# Fitting an antibody to a Veillonella RecA/RadA recombinase

How does an antibody cover exposed hydrophobic side chains while satisfying the acids, amides and backbone groups beside them? This site on a RecA/RadA recombinase from Veillonella poses that problem. All structures and binding outcomes here come from computation, not measurement.

Target, possibly a single domain: MATYVNKGETVTFTATEAVAYGNVVAFATRIGVALENIPAGGSGTVGITGVYEIQAKASDKMAVGDAVYWSKTNKEITITADGNTPAGIAVSDKAAATAGVVAVKIG

Starting antibody Fv: VH: EVTLKESGPALVKPTQTLTLTCTFSGFSFDGLLSLIGWIRQPPGKALEWLANIWPNDKTSYNPSLKNRLTISKDTSKNQVVLTMTNMDPVDTATYYCARDRMASFEVWGQGTMVTVSS VL: DIQMTQSPSSLSASVGDRVTITCLASEDIIGNLAWYQQKPGKAPKLLIYAASYLQSGVPSRFSGSGSGTDYTLTISSLQPEDFATYYCQQSGPSTWTFGGGTKVEIK

Predicted complex (target, then binder):
Amino acid sequence: MATYVNKGETVTFTATEAVAYGNVVAFATRIGVALENIPAGGSGTVGITGVYEIQAKASDKMAVGDAVYWSKTNKEITITADGNTPAGIAVSDKAAATAGVVAVKIG
Amino acid sequence: EVTLKESGPALVKPTQTLTLTCTFSGFSFDGLLSLIGWIRQPPGKALEWLANIWPNDKTSYNPSLKNRLTISKDTSKNQVVLTMTNMDPVDTATYYCARDRMASFEVWGQGTMVTVSS
Amino acid sequence: DIQMTQSPSSLSASVGDRVTITCLASEDIIGNLAWYQQKPGKAPKLLIYAASYLQSGVPSRFSGSGSGTDYTLTISSLQPEDFATYYCQQSGPSTWTFGGGTKVEIK
């Protein structure tokens, strides 16, 4: 038995540290993006679907379709899975040894 | 290829209502974090933020002006509209619309000069 | 609402000088700060987003730093094309407030 609630585009997140509007939030197995400022110990709305441009590790090469991960320590997207949070797939290319962003389909 | 262009009257009289239209192209206005804003700049003075609108019709306004401002959109026409009531000579300024990226105004229109004079 | 106090209001410097411009927010803005450059008769141009990230195409002599309420734009070696007015701006779900501007003049 199930009941429809909503489209599943957002969740309420309780922050342990302050999170700024537009920042990436790591869950256990995925990421979201804060849609408001969320104070430490407070709750706020986090987007969990869609495509977002996110800072990417400069040394990494990324291609459309690659699985990518969020490094909480370095606050960047990386191709390295170990120690990082699954973010989704890359939907843009990023050249190796180039600082910049990558478009990530989250969710 | 992302572009925005402001249009509207160059001259309005005191007490009249100003209506400005921002026509945009080169992007879909449909993200939860995406917005279009209006900013003005009186000649020789600082930038002043006026209003933002999100694709879901969430809006925000400069608190000192919110009783005079209305922002709306018509997505079928790729337009965002700003209305400002009770215009005064001190509202003479260049008015810009801009699109956000990374919580910053990345792409700006060229601006339109609005003069409020008898 | 959030007030942004930018200083100095103007400065004169020589080509090659290190220039610093500061912004003070009336409350913690959690790094949601942008820096813009504006030349006479032109729309503003984004330089720095999220306090410290360099916008694509902006020279590396520009850098941003700060946290909490205190933020700084630095030009490490001033060039003739850097003659302009600079603005800081905080962003969030509620208001997007600009600083008063800093006019940089080349001696």

Numbering is sequential along each chain. Antibody residues are marked heavy or light, and unmarked residues belong to the target. Each variant is compared with the baseline, the best design so far.

## Variant 1

Q: Heavy K58, in CDR-H2, has no lasting target contact. What does K to R at position 58 do?

A: Computed binding goes up, and this becomes the baseline. Arginine hydrogen-bonds to the backbone of L35, probably helped by its longer reach and broad guanidinium group.

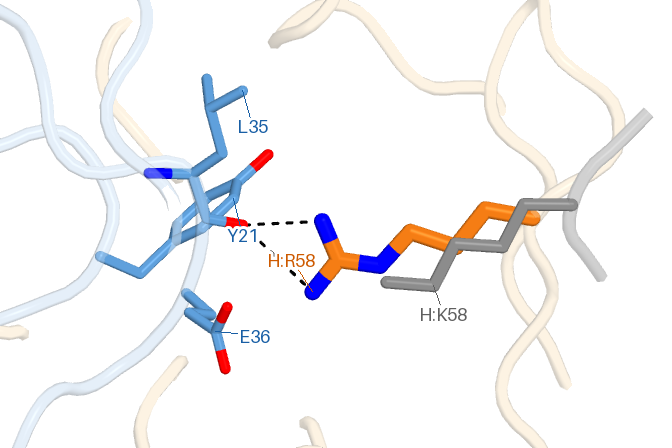
Heavy K (gray) to R (orange) at position 58, with target Y21, L35 and E36 in blue. The close-ups each come from a single predicted structure, whose polar contacts are dashed; some don't hold up in repeat predictions, and the text doesn't count them.

## Variant 2

Q: Heavy M102, in CDR-H3, rests against V101. How does M to S at position 102 fare?

A: It is predicted to bind far worse. The model cannot place the antibody reliably, but serine is presumably too short and polar to cover the valine.

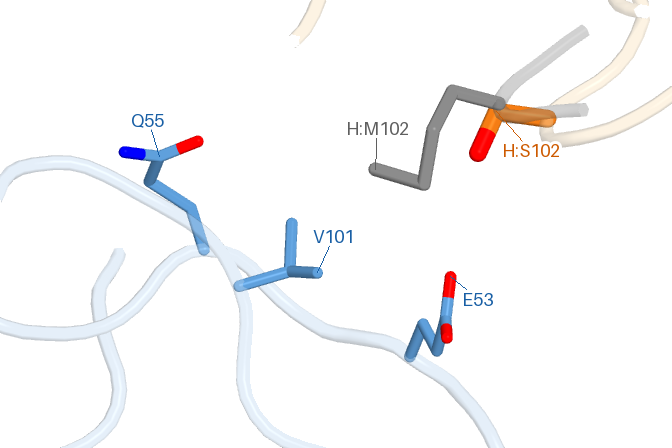
Heavy M to S at position 102, with E53, Q55 and V101.

## Variant 3

Q: Heavy R58 hydrogen-bonds to the L35 backbone. What follows from R to P at position 58?

A: The calculation strongly disfavors it. Proline makes no lasting contact, cannot donate a hydrogen bond, and may also distort CDR-H2.

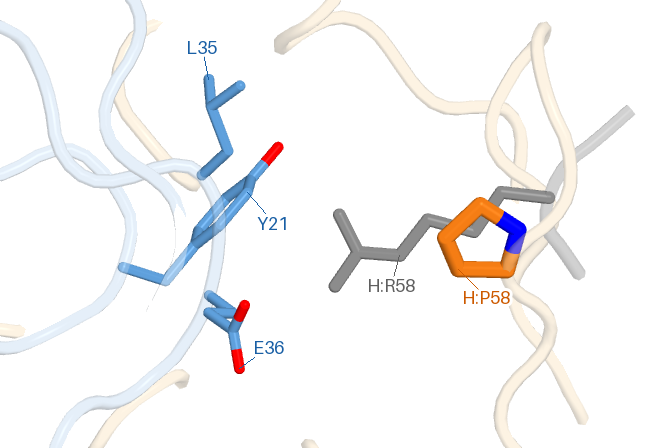
Heavy R to P at position 58, with Y21, L35 and E36.

## Variant 4

Q: Heavy R101, in CDR-H3, forms a salt bridge with E53. What about R to Y at position 101?

A: The predicted effect is negative. Tyrosine hydrogen-bonds to E53, but a neutral partner apparently cannot replace the charge pairing.

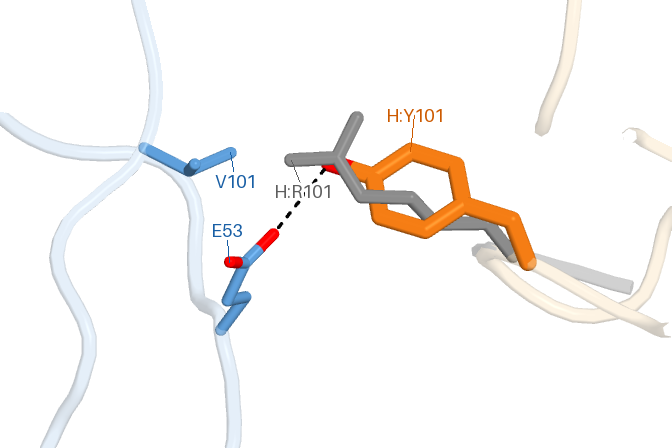
Heavy R to Y at position 101, with E53 and V101.

## Variant 5

Q: Light N32, in CDR-L1, hydrogen-bonds to the backbone of Y21. What happens with N to F at position 32?

A: Computed binding goes down sharply. No dependable bound arrangement emerges. Phenylalanine lacks the hydrogen-bonding amide and may crowd the target loop.

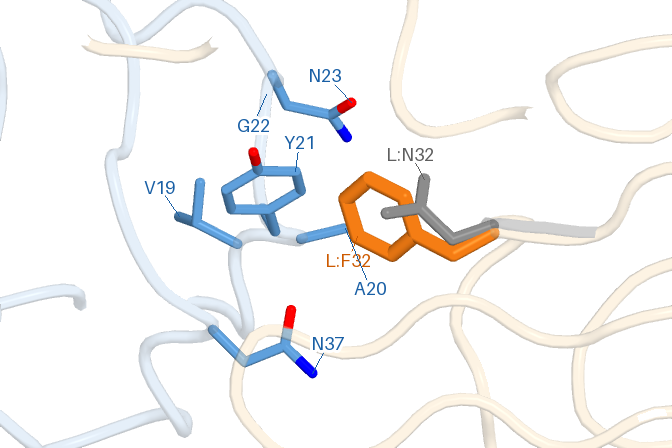
Light N to F at position 32, overlaid on the earlier pose, with A20, Y21 and G22.

## Variant 6

Q: Light I30, also in CDR-L1, lies against A20. How does I to L at position 30 compare?

A: The mutation is predicted to boost binding and joins the baseline. Leucine touches A18 as well as A20, suggesting that branching farther from the backbone suits this alanine patch.

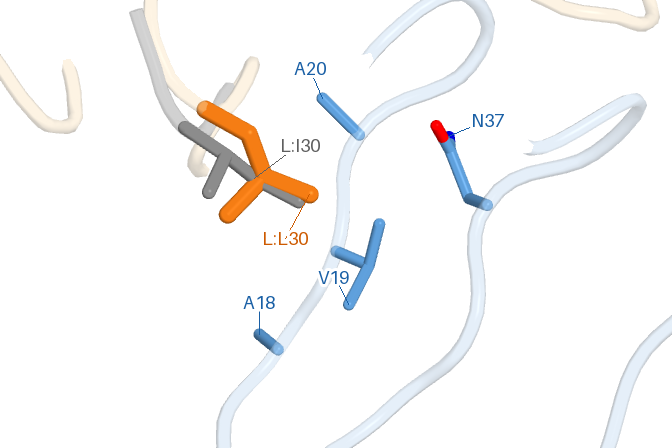
Light I to L at position 30, with A18, V19, A20 and N37.

## Variant 7

Q: Light Y49, in the framework, hydrogen-bonds to Q55. What does Y to P at position 49 do?

A: It is predicted to diminish binding greatly. The hydrogen bond disappears, as does packing between heavy M102 and E53, so the tyrosine may also brace CDR-H3.

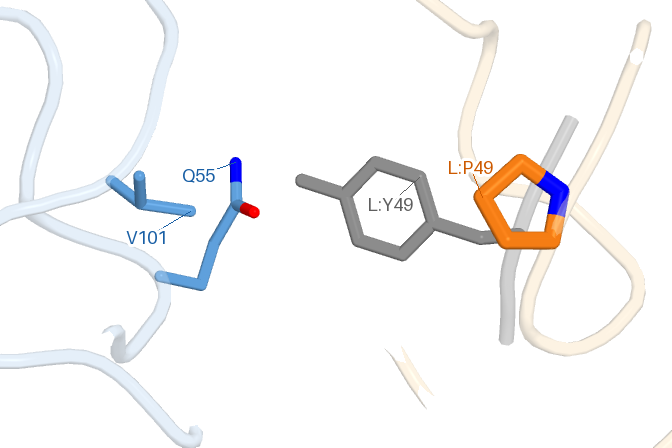
Light Y to P at position 49, with Q55 and V101.

## Variant 8

Q: Heavy L32, in CDR-H1, leans on the target's L35. What comes of L to I at position 32?

A: The variant is predicted to bind worse. Isoleucine keeps L35 and adds Y52, but heavy R58 loses its hydrogen bond. The altered branching may shift the fit around L35.

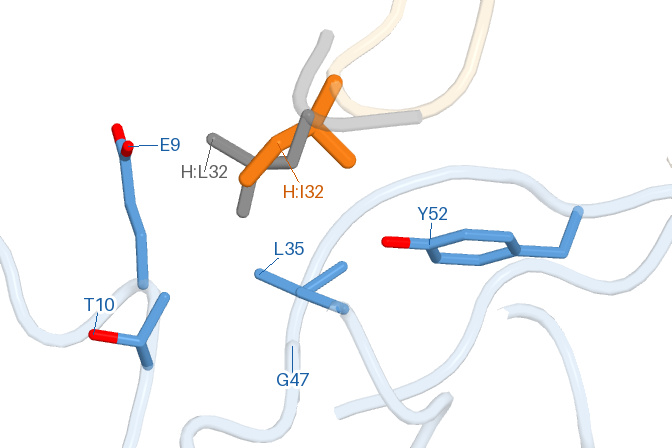
Heavy L to I at position 32, with target L35 and Y52.

## Variant 9

Q: Heavy M102 now touches both E53 and V101. What about M to Y at position 102?

A: The predicted effect is strongly negative. Tyrosine retains both contacts and adds a hydrogen bond to E53, so the contacts do not explain the result. Perhaps methionine's flexibility matters.

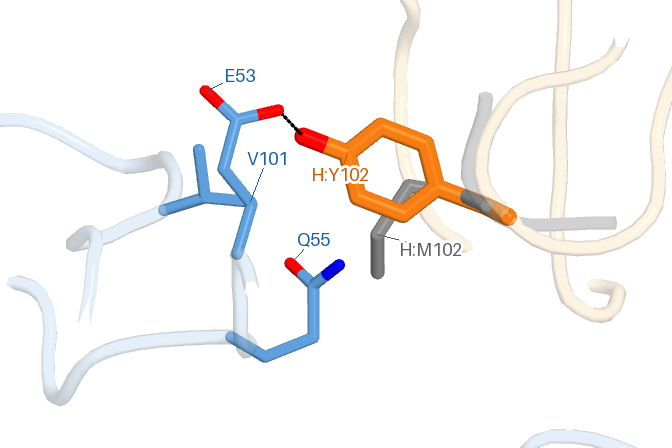
Heavy M to Y at position 102, with E53, Q55 and V101.

## Variant 10

Q: Heavy R101 pairs with the charge on E53. How does R to S at position 101 fare?

A: Computed binding goes down. Serine only grazes E53, and the missing salt bridge is the likely cost.

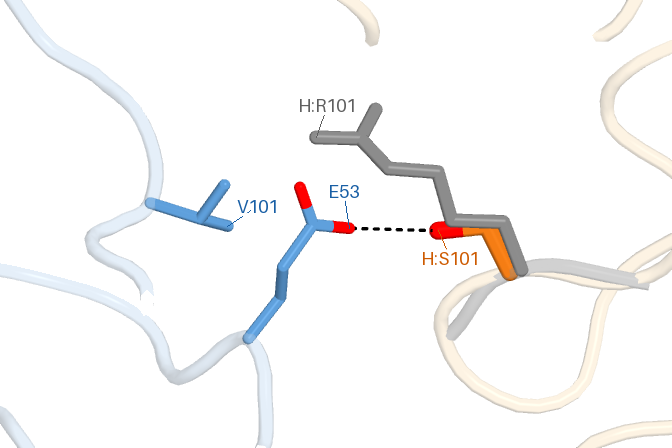
Heavy R to S at position 101, with E53 and V101.

## Variant 11

Q: Starting from that same salt bridge, what does heavy R to N at position 101 do?

A: It is predicted to bind much worse. Asparagine hydrogen-bonds to E53, but acidic heavy E106 now sits near that glutamate. Heavy R58 also loses its hydrogen bond, and heavy M102 leaves V101. Repulsion and a disturbed fit may compound the loss of charge.

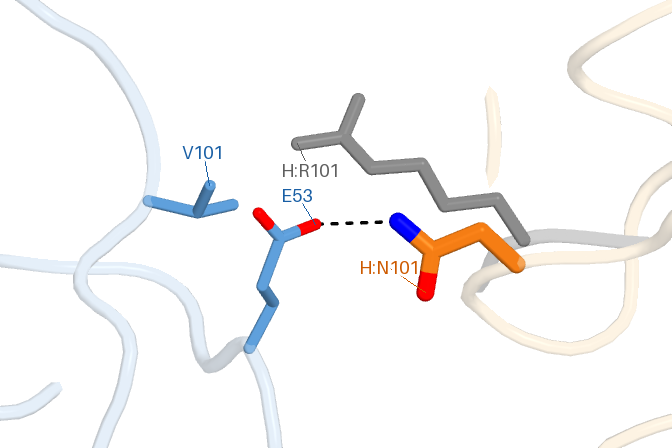
Heavy R to N at position 101, with E53 and V101.

## Variant 12

Q: Heavy E106, in CDR-H3, makes no consistent target contact. What follows from E to A at position 106?

A: The calculation favors it, and it is carried forward. Alanine has no consistent contact either, and heavy R58 loses its hydrogen bond, so direct contacts do not account for the gain. Removing negative charge from the neighborhood of E53 plausibly helps.

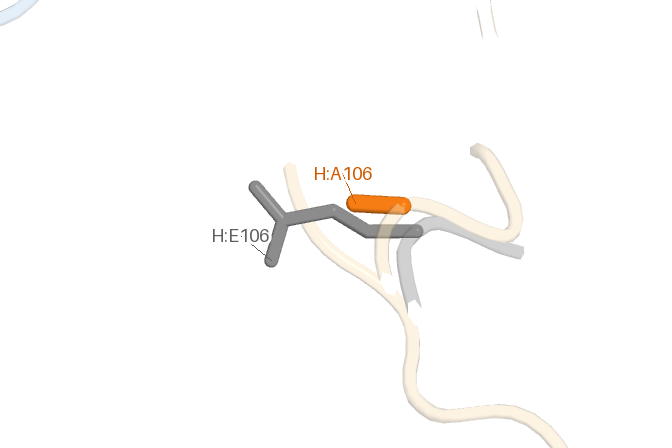
Heavy E to A at position 106, with no target residue near enough to draw.

## Variant 13

Q: Light Y53, in CDR-L2, sits against Q55. What happens with Y to R at position 53?

A: Computed binding goes down steeply. Arginine hardly reaches Q55, and heavy L33 loses contact with G22. The flat ring probably offers a packing surface that flexible arginine does not.

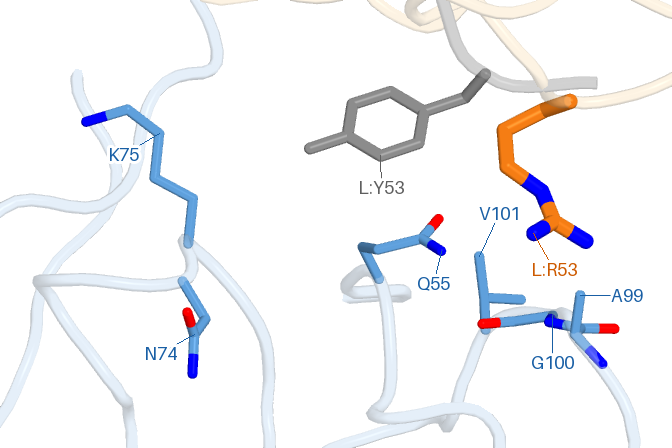
Light Y to R at position 53, with Q55, K75 and V101.

## Variant 14

Q: Light G92, in CDR-L3, brushes Y21. How does G to S at position 92 compare?

A: It is disfavored by the calculation. Serine skims N37 instead, while the heavy L33 backbone hydrogen-bonds to Y21 and heavy R58 regains its bond. These gains leave the outcome unexplained, though the loop may need glycine's backbone freedom.

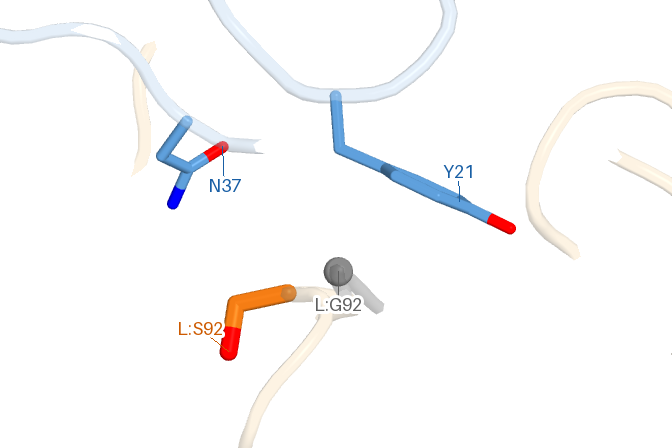
Light G to S at position 92, with Y21 and N37.

## Variant 15

Q: Light P93, in CDR-L3, nestles against Y21, E36 and N37. What does P to Y at position 93 do?

A: It is predicted to diminish binding severely. Tyrosine keeps only N37, and heavy M102 leaves V101. Heavy L33 and heavy W54 gain contacts with Y21, and heavy R58 regains its bond, but these apparently cannot replace proline's compact fit.

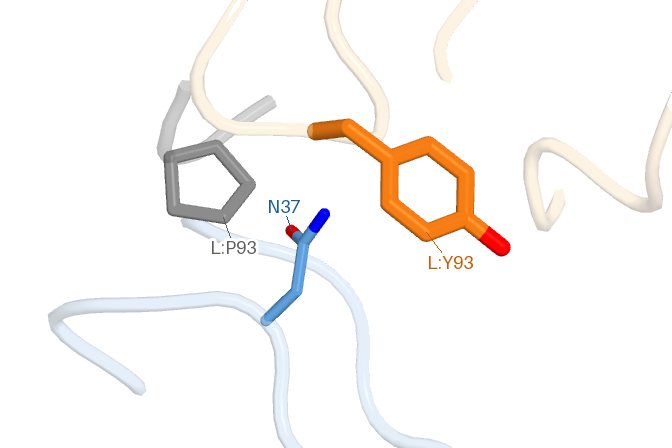
Light P to Y at position 93, with N37 and the old binder overlaid on the new pose.

## Variant 16

Q: Light W96, in CDR-L3, has only a glancing contact with Y21. What about W to M at position 96?

A: The predicted effect is negative. Methionine holds no stable contact, and light P93 loses E36 and N37, although heavy L33 and heavy R58 gain hydrogen bonds to the target. Tryptophan's bulk may support the loop.

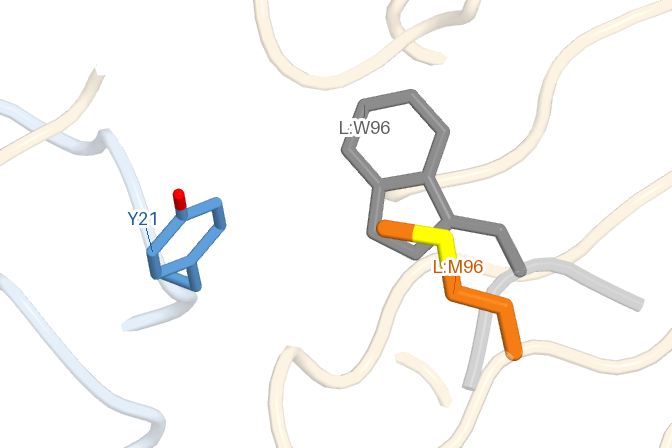
Light W to M at position 96, with Y21.

## Variant 17

Q: Light P93 meets Y21, E36 and N37 in the baseline. How does P to M at position 93 fare?

A: It is predicted to bind worse. A backbone hydrogen bond to N37 replaces that packing. Heavy L35 and heavy W54 settle against Y21 and heavy R58 regains its bond, but heavy M102 loses E53 and V101. Replacing proline again seems to shift the wider interface.

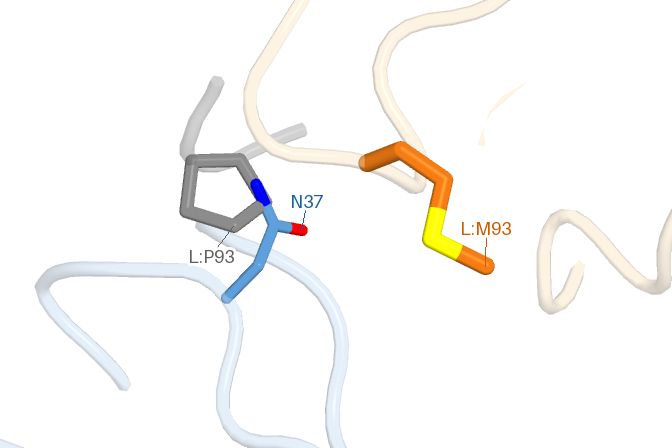
Light P to M at position 93, with N37 and the old binder overlaid on the new pose.

## What this target wants

The best design combines heavy K to R at position 58, light I to L at position 30 and heavy E to A at position 106. It is predicted to bind far better than the start, with a confidently modelled interface.

Final antibody: VH: EVTLKESGPALVKPTQTLTLTCTFSGFSFDGLLSLIGWIRQPPGKALEWLANIWPNDRTSYNPSLKNRLTISKDTSKNQVVLTMTNMDPVDTATYYCARDRMASFAVWGQGTMVTVSS VL: DIQMTQSPSSLSASVGDRVTITCLASEDILGNLAWYQQKPGKAPKLLIYAASYLQSGVPSRFSGSGSGTDYTLTISSLQPEDFATYYCQQSGPSTWTFGGGTKVEIK

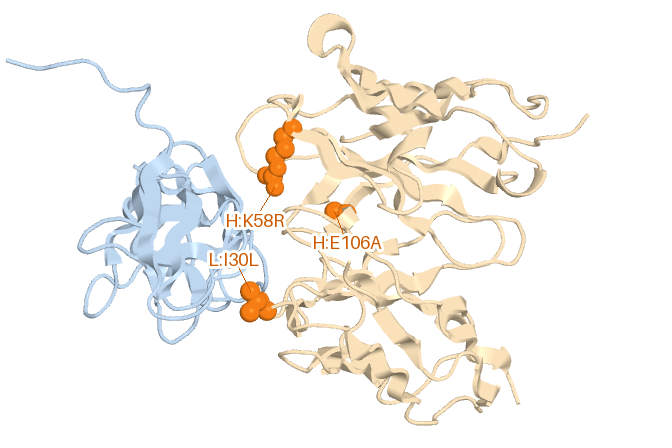
The final complex, with the target pale blue, the antibody pale orange and mutated side chains as orange spheres.

Around Y21 and L35, the predictions favor nonpolar packing from heavy L32, heavy L33, heavy A103 and light P93, with light L30 against nearby A20. Hydrogen bonds to Y21 come from heavy W54 and light N32. Arginine is the preferred residue among those tried at heavy position 58, although its hydrogen bond is absent from the final model.

Around E53, Q55 and V101, they favor positive charge at heavy position 101, flexible methionine at heavy 102, alanine over glutamate at heavy 106, and tyrosines at light 49 and 53.

They disfavor giving up the salt bridge, replacing hydrogen-bonding side chains with proline or phenylalanine, and disturbing the glycine, proline and tryptophan of CDR-L3, even when new contacts appear elsewhere.